# Editing a minibinder against 5-carboxymethyl-2-hydroxymuconate isomerase

The target is 5-carboxymethyl-2-hydroxymuconate isomerase from Neisseria.

Target sequence: MPHLIVEYSNNLNLPAQPLLHTLHGVLLASGQFEEDHIKVRARRYDDYLTGGSAAEGFVHLTLFLLDGRSEAVKHALGQALCDAVRQALGNETGIQITVDTRDMVRTTYAKIKI

Starting binder sequence: MKETEKEEAREQFEKQAKRVAKRPGYFERLFNAYLPVIIQFAEAHGVSLDEAKERFRRLAEEIRASQ

A model of the two together, with the target as the first chain:
């Protein structure tokens, strides 16, 4: 049920699959989700401006999770994800890293596993 | 409801402590990744974050010592 979407500019030294494995591990360590429910994915953008510049870059994460957690828990989730992206970027600069955590409504969420 | 939340928080707290016990170097490097479960435990049980952190570390050490 949690969905983590990574959107990033194509001017980064950021291999997607190793990052996705790291982010999956962060979500698992958080104790908030069953492992087989975690879905992570990445989308690279070839056309973008960051602060009006194509030379600067971005990494934006959107975490969708079922509602009911405190703001403190969600803030800690977002910080952990942000830190993991920062570590993956090493010494690269000129990059804005942001994380948005969004509640999904439990009573209308639908899932089928086949 | 409140008792169910306490039980769930404790279960996840212990599960993650067991995971840390298997890979202790991992905890020190990625402590922030475990903060959500520690905070959730603190909230559900009415204890401070510092106390919950200490209890988490101690539980992981106890599990490791029993292996």
């Amino acid at each position: 049920m949690p969905h983590l979407i990574v959107e990033y500019s194509n001017n980064l030294n950021l291999p997607a699959q190793p990052l996705l494995h790291t982010l999956h591990g962060v979500l698992l360590a958080s104790g908030q989700f069953e492992e087989d429910h975690i879905k992570v994915r990445a989308r690279r953008y070839d056309d973008y401006l960051t602060g009006g510049s194509a030379a600067e870059g971005f990494v934006h994460l959107t975490l969708f999770l079922l509602d009911g957690r405190s703001e403190a828990v969600k803030h800690a989730l977002g910080q952990a994800l942000c830190d993991a992206v920062r570590q993956a970027l090493g010494n690269e600069t000129g990059i804005q890293i942001t994380v948005d955590t969004r509640d999904m409504v439990r009573t209308t969420y639908a899932k089928i596993k086949i | 409801m409140k008792e169910t939340e306490k039980e769930e928080a404790r279960e996840q707290f212990e599960k993650q402590a067991k995971r840390v016990a298997k890979r202790p170097g991992y905890f020190e490097r990625l402590f922030n990744a475990y903060l959500p479960v520690i905070i959730q435990f603190a909230e559900a049980h009415g204890v401070s974050l510092d106390e919950a952190k200490e209890r988490f570390r101690r539980l992981a050490e106890e599990i490791r010592a029993s292996q």

All structures and binding outcomes here are computed, not measured.

## Candidate 1

In the starting binder, the first reference, Y34 rests against target A29, while K6 has no lasting target contact. Would K6->R/Y34->F make the modelled complex more or less stable?

Prediction: More stable, and this candidate becomes the reference. F34 still meets A29, while binder K15 gains a salt bridge to target E34 and binder N32 reaches target A80. Shedding a hydroxyl may suit the nonpolar alanine, though neither edit is tested alone.

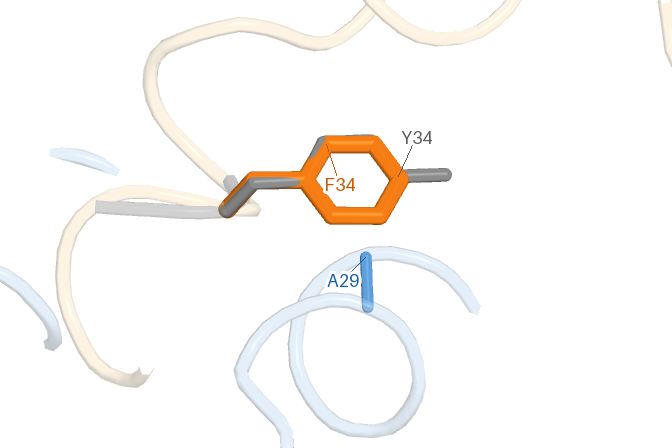
Y34->F beside target A29, with the old side chain gray, the new one orange and target residues blue. Each close-up shows one of several predicted models, with close polar atoms joined by dashes; the text counts only contacts that most of the models share.

## Candidate 2

Binder R19 leans on target L28, and binder P36 nestles among target S30, Q32, A76 and L77. Is R19->M/P36->N expected to help or harm binding?

Prediction: It harms binding greatly, and no reliable pose emerges. Polar asparagine may fit poorly where proline's compact ring sat, but R19->M could also contribute.

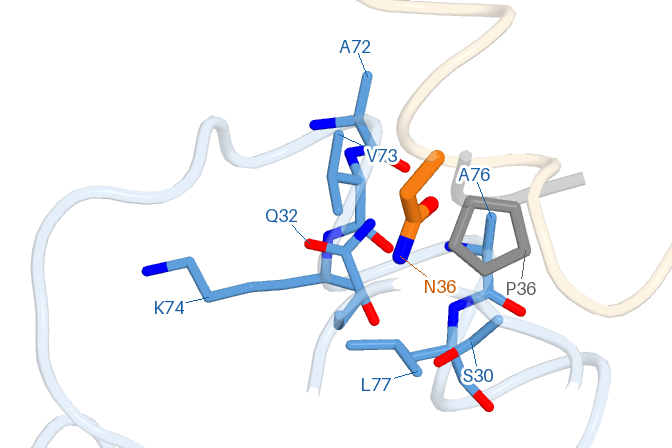
P36->N laid onto the reference pose, with nearby target residues including S30, Q32, A76 and L77.

## Candidate 3

I39, on the binder's second helix, lies against target A72 and V73. With I39->E, is the binder predicted to become less sticky?

Prediction: Yes, far less sticky. The binder cannot be placed with confidence, probably because glutamate brings a charge to a hydrophobic patch.

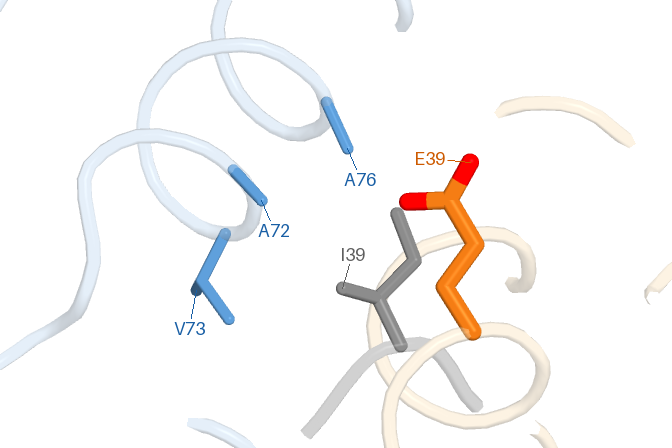
I39->E with target A72, V73 and A76.

## Candidate 4

Q12, on the binder's first helix, only grazes target G31. True or false: the Q12->N variant is predicted to bind less tightly than the reference.

Prediction: False; it binds more tightly and becomes the reference. N12 hydrogen-bonds to the backbone of target G31, and binder Q16 gains a bond to that of target A29. The shorter side chain seems to position its amide better against the target loop.

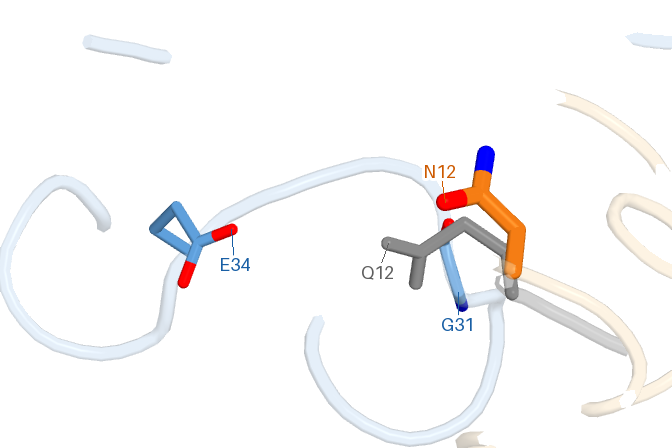
Q12->N near target G31 and E34.

## Candidate 5

Binder K15 forms a salt bridge with target E34, while K53, on the binder's third helix, has no regular target partner. What's the likely effect of K15->R/K53->E?

Prediction: Likely a gain in binding, and both edits join the reference. R15 trades the salt bridge for a hydrogen bond to the backbone of target G31, and E53 stays unengaged. Arginine's long reach and hydrogen-bond donors may suit this loop, though its effect is not isolated.

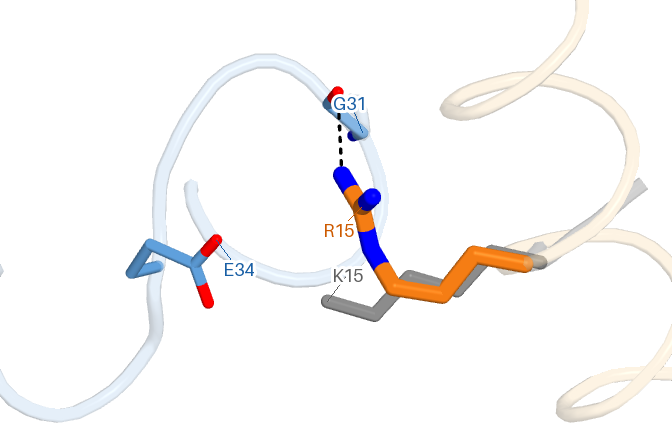
K15->R with target G31 and E34.

## Candidate 6

Binder R19 touches target L28. Binder V37 sits against target G31 and shares a backbone hydrogen bond with target S30. Would R19->Y/V37->A leave the modelled complex more or less stable?

Prediction: Much less stable. A37 keeps the backbone bond but loses G31, Y19 makes no lasting contact, and binder Q16 loses its bond to target L28. Lost packing at either edited site could be responsible.

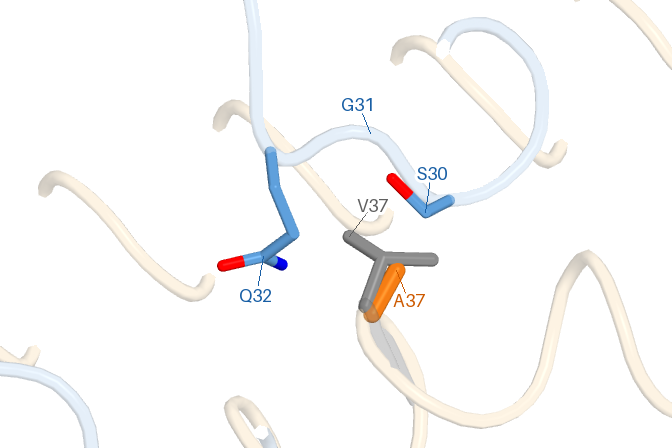
V37->A beside target S30, G31 and Q32.

## Candidate 7

Binder A33 touches target V26, and its backbone hydrogen-bonds to that of target S30. Is A33->H predicted to help or harm binding?

Prediction: It harms binding severely. H33 keeps the same partners, so the contacts do not explain the loss. Where the backbones approach so closely, a ring may be too bulky.

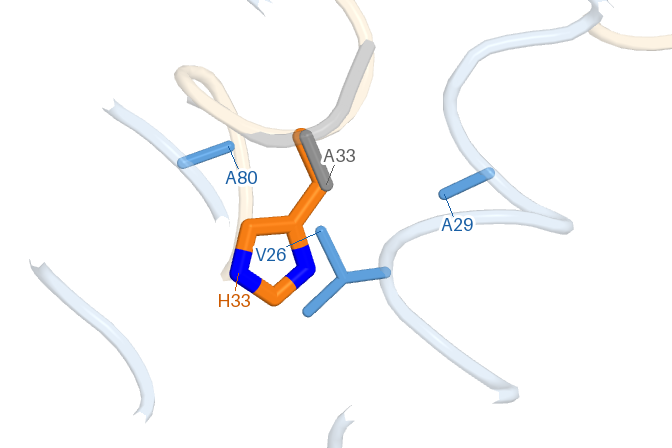
A33->H with target V26, A29 and A80.

## Candidate 8

Binder V37 meets target S30 and G31, whereas binder A60 has no persistent target contact. Is the V37->A/A60->I variant expected to be less sticky?

Prediction: Yes, much less sticky. I60 remains unengaged, A37 loses G31, and binder R15 and Q16 lose their bonds to target G31 and L28, respectively. Trimming valine is the likelier cause, since it sits in the interface.

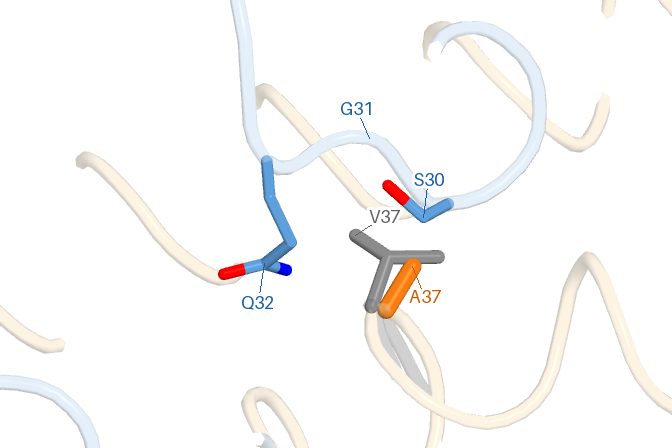
V37->A near target S30, G31 and Q32.

## Candidate 9

Binder A33 contacts target V26 and S30, and binder Q40 hydrogen-bonds to target Q32. True or false: A33->Q/Q40->N weakens predicted binding.

Prediction: True, by a wide margin. Q33 keeps its partners, but N40 only brushes target Q32 and V73, and binder R15 loses its bond to target G31. Crowding at position 33 and insufficient reach at 40 are both plausible.

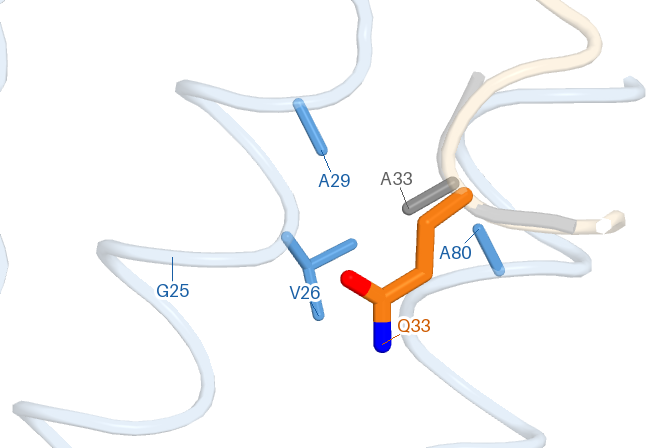
A33->Q with target G25, V26, A29 and A80.

## Candidate 10

Binder V37 covers target G31 and bonds through its backbone to target S30. What's the likely effect of V37->A alone?

Prediction: Likely a large loss in binding. The backbone bond survives and binder N32 gains contact with target A80, but the packing against G31 disappears. Glycine has no side chain, so valine's branches probably fill space that alanine leaves empty.

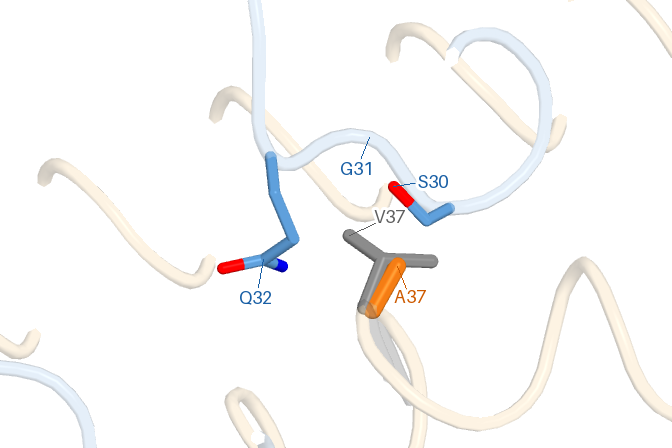
V37->A alongside target S30, G31 and Q32.

## Candidate 11

Binder L35 skims target A76, and binder V37 meets target S30 and G31. With L35->M/V37->A, would the modelled complex be more or less stable?

Prediction: Far less stable. M35 still only skims A76, A37 loses G31, and binder R15 and Q16 lose their bonds to the target backbone. V37->A probably accounts for the loss, given its effect alone.

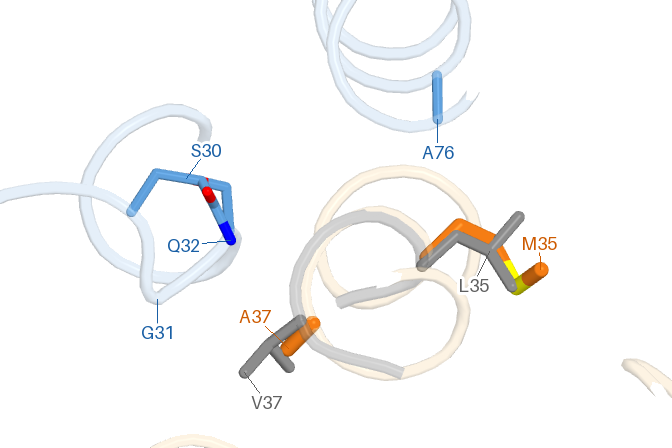
L35->M/V37->A with target S30, G31, Q32 and A76.

## Candidate 12

Binder Q16 hydrogen-bonds to the backbone of target L28 and A29 and rests on target G31. Binder S66 has no regular target partner. Is Q16->A/S66->A expected to help or harm binding?

Prediction: It harms binding. Neither alanine holds a target contact, and binder R15 loses its bond to G31. Removing the glutamine amide is the likely cause.

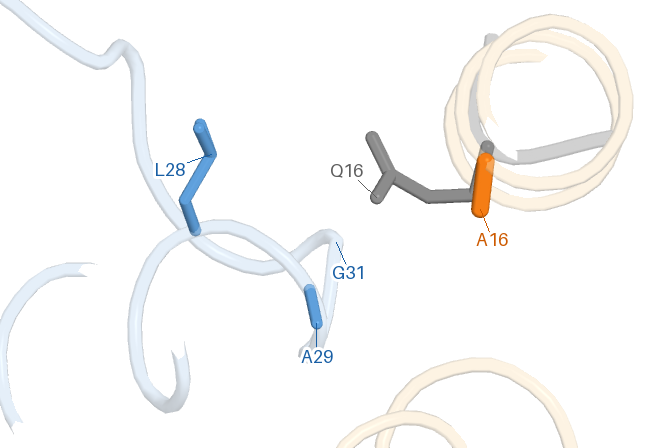
Q16->A beside target L28, A29 and G31.

## Candidate 13

Binder R15 bonds to the backbone of target G31, and binder F34 lies against target A29. Does R15->Q/F34->R make the modelled binder less sticky?

Prediction: Yes, far less sticky. Q15 disengages, R34 hardly reaches A29, and binder N12 and Q16 lose their bonds to target G31 and L28, respectively. New contacts, including binder F31 with target Q87, do not compensate. A charge may suit A29 poorly, but either edit could be responsible.

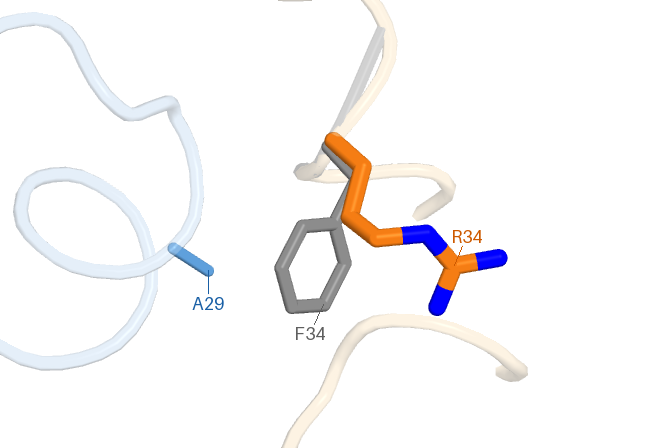
F34->R beside target A29.

## Candidate 14

Binder N32 hydrogen-bonds to target D83, while binder E14 has no lasting target contact. True or false: E14->R/N32->A is predicted to bind less tightly than the reference.

Prediction: False; binding is roughly equal, and the reference stands. R14 stays unengaged, and A32 settles against target A80. The D83 bond may be dispensable, or the new packing may offset its loss.

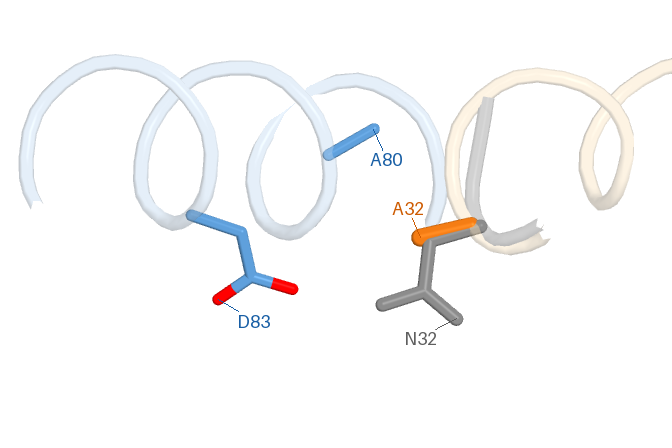
N32->A with target A80 and D83.

## Candidate 15

Binder Q16 engages target L28, A29 and G31, while binder V20 has no persistent target contact. What's the likely effect of Q16->S/V20->A?

Prediction: Likely a loss in binding. S16 bonds to the backbone of A29 and G31 but misses L28. Binder R15 loses its bond to G31, and binder P36 slips off target Q32. Serine may be too short to preserve the arrangement, though V20->A could also matter.

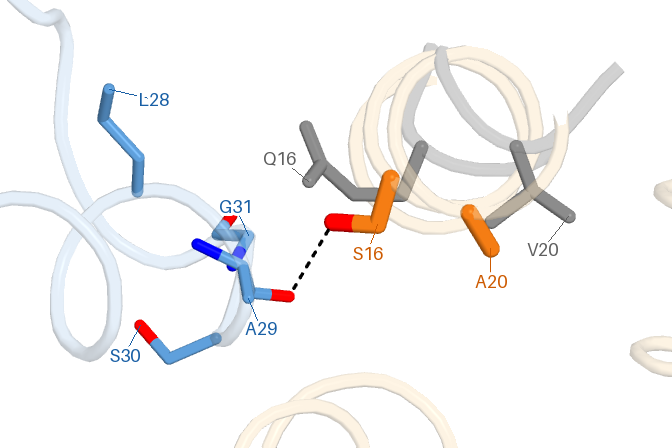
Q16->S/V20->A near target L28, A29, S30 and G31.

## Candidate 16

Binder N32 bonds to target D83, and binder P36 sits among target S30, Q32, A76 and L77. Would N32->K/P36->D make the modelled complex more or less stable?

Prediction: Much less stable, with no dependable pose. As with asparagine earlier, a polar replacement for proline probably suits this partly hydrophobic site badly, although neither replacement is tested alone.

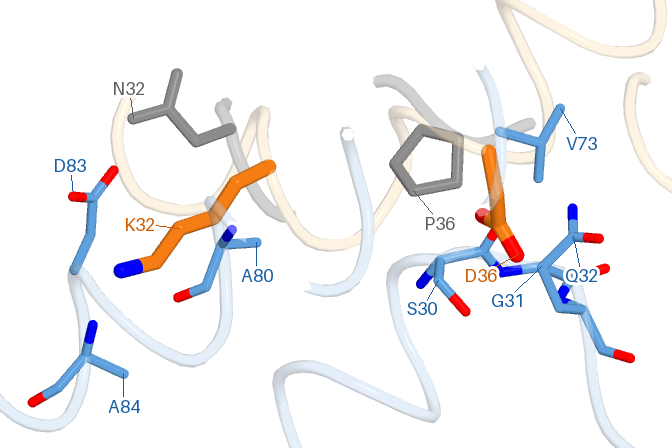
N32->K/P36->D laid onto the reference pose, with target residues including S30, Q32, A80 and D83.

## Candidate 17

Binder Q16 bonds to the backbone of target L28 and A29, and binder L30 grazes A29. Is Q16->E/L30->F predicted to help or harm binding?

Prediction: It harms binding greatly. E16 touches target A29 and G31 without hydrogen bonds, and F30 holds no target contact. Glutamate cannot donate to backbone carbonyls. Its charge, or the added phenylalanine, may explain why this candidate fares worse than the one carrying A16.

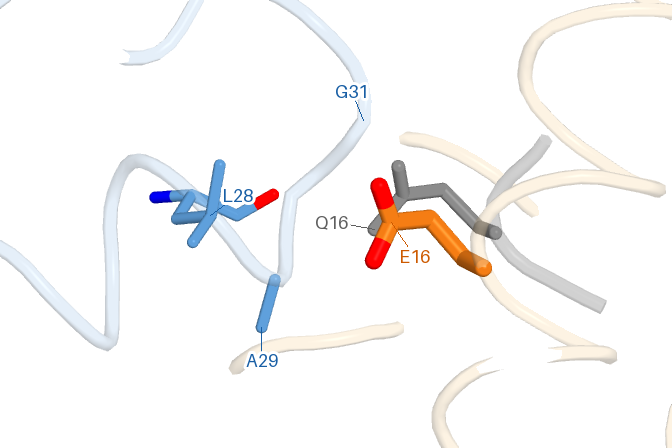
Q16->E with target L28, A29 and G31.

## Candidate 18

Binder N12 bonds to target G31, and binder F34 rests on target A29. With N12->Q/F34->Y, which restores the starting residues, is the binder expected to be less sticky?

Prediction: Yes, much less sticky. Y34 keeps A29, but Q12 merely brushes G31. Binder R15 and Q16 lose their bonds to the target backbone, although R15 gains a salt bridge to target E34. This suggests that N12 helps align its neighbours, though the restored hydroxyl may contribute.

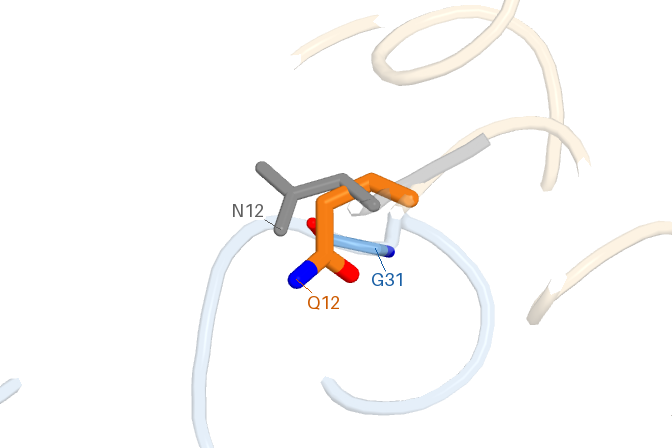
N12->Q beside target G31.

## Candidate 19

Binder L35 makes only glancing contact with target A76. True or false: L35->M alone weakens predicted binding.

Prediction: False; binding is roughly equal, and the edit is not kept. M35 touches A76 just as lightly, and binder N32 gains contact with target A80. This peripheral position seems to accept either hydrophobic side chain.

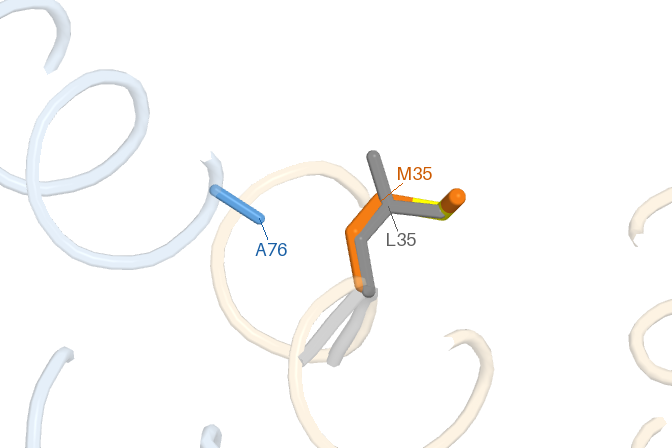
L35->M beside target A76.

## What the target wants from a binder

The best design is candidate 5, which carries K6->R/Q12->N/K15->R/Y34->F/K53->E. It has a confidently modelled interface and is predicted to bind far better than the start.

Final binder sequence: MKETEREEARENFERQAKRVAKRPGYFERLFNAFLPVIIQFAEAHGVSLDEAEERFRRLAEEIRASQ

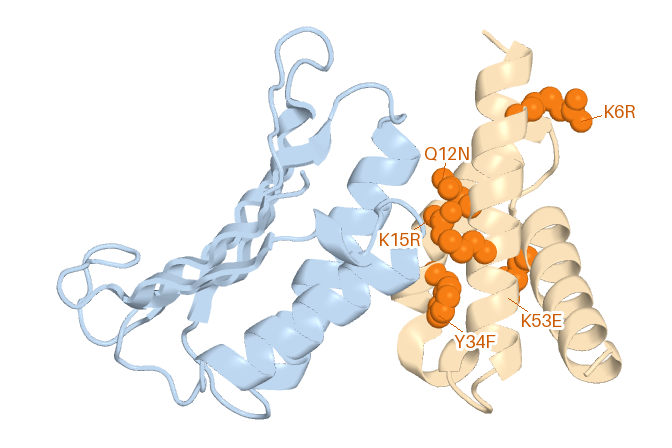
The final complex, with the target pale blue, the binder pale orange and side chains that differ from the start as orange spheres.

On the binder's first helix, the predictions favor hydrogen-bond donors of suitable length facing the target backbone at L28, A29 and G31. These are N12, R15 and Q16, with the clearest evidence for N12. Binder R19 adds packing against target L28.

On the binder's second helix, they favor closely fitting nonpolar residues: small A33, aromatic F34, compact P36, branched V37 over target G31, and hydrophobic I39 against target A72 and V73. Binder Q40 and E43 add hydrogen bonds to target Q32 and S70, though their individual value is untested. Binder positions 32 and 35 appear more tolerant.

The predictions argue against enlarging binder A33, shrinking V37 or putting a negative charge in place of I39. Less directly, through paired edits, they also discourage polar replacements for binder P36, arginine at 34 and removal of the Q16 amide.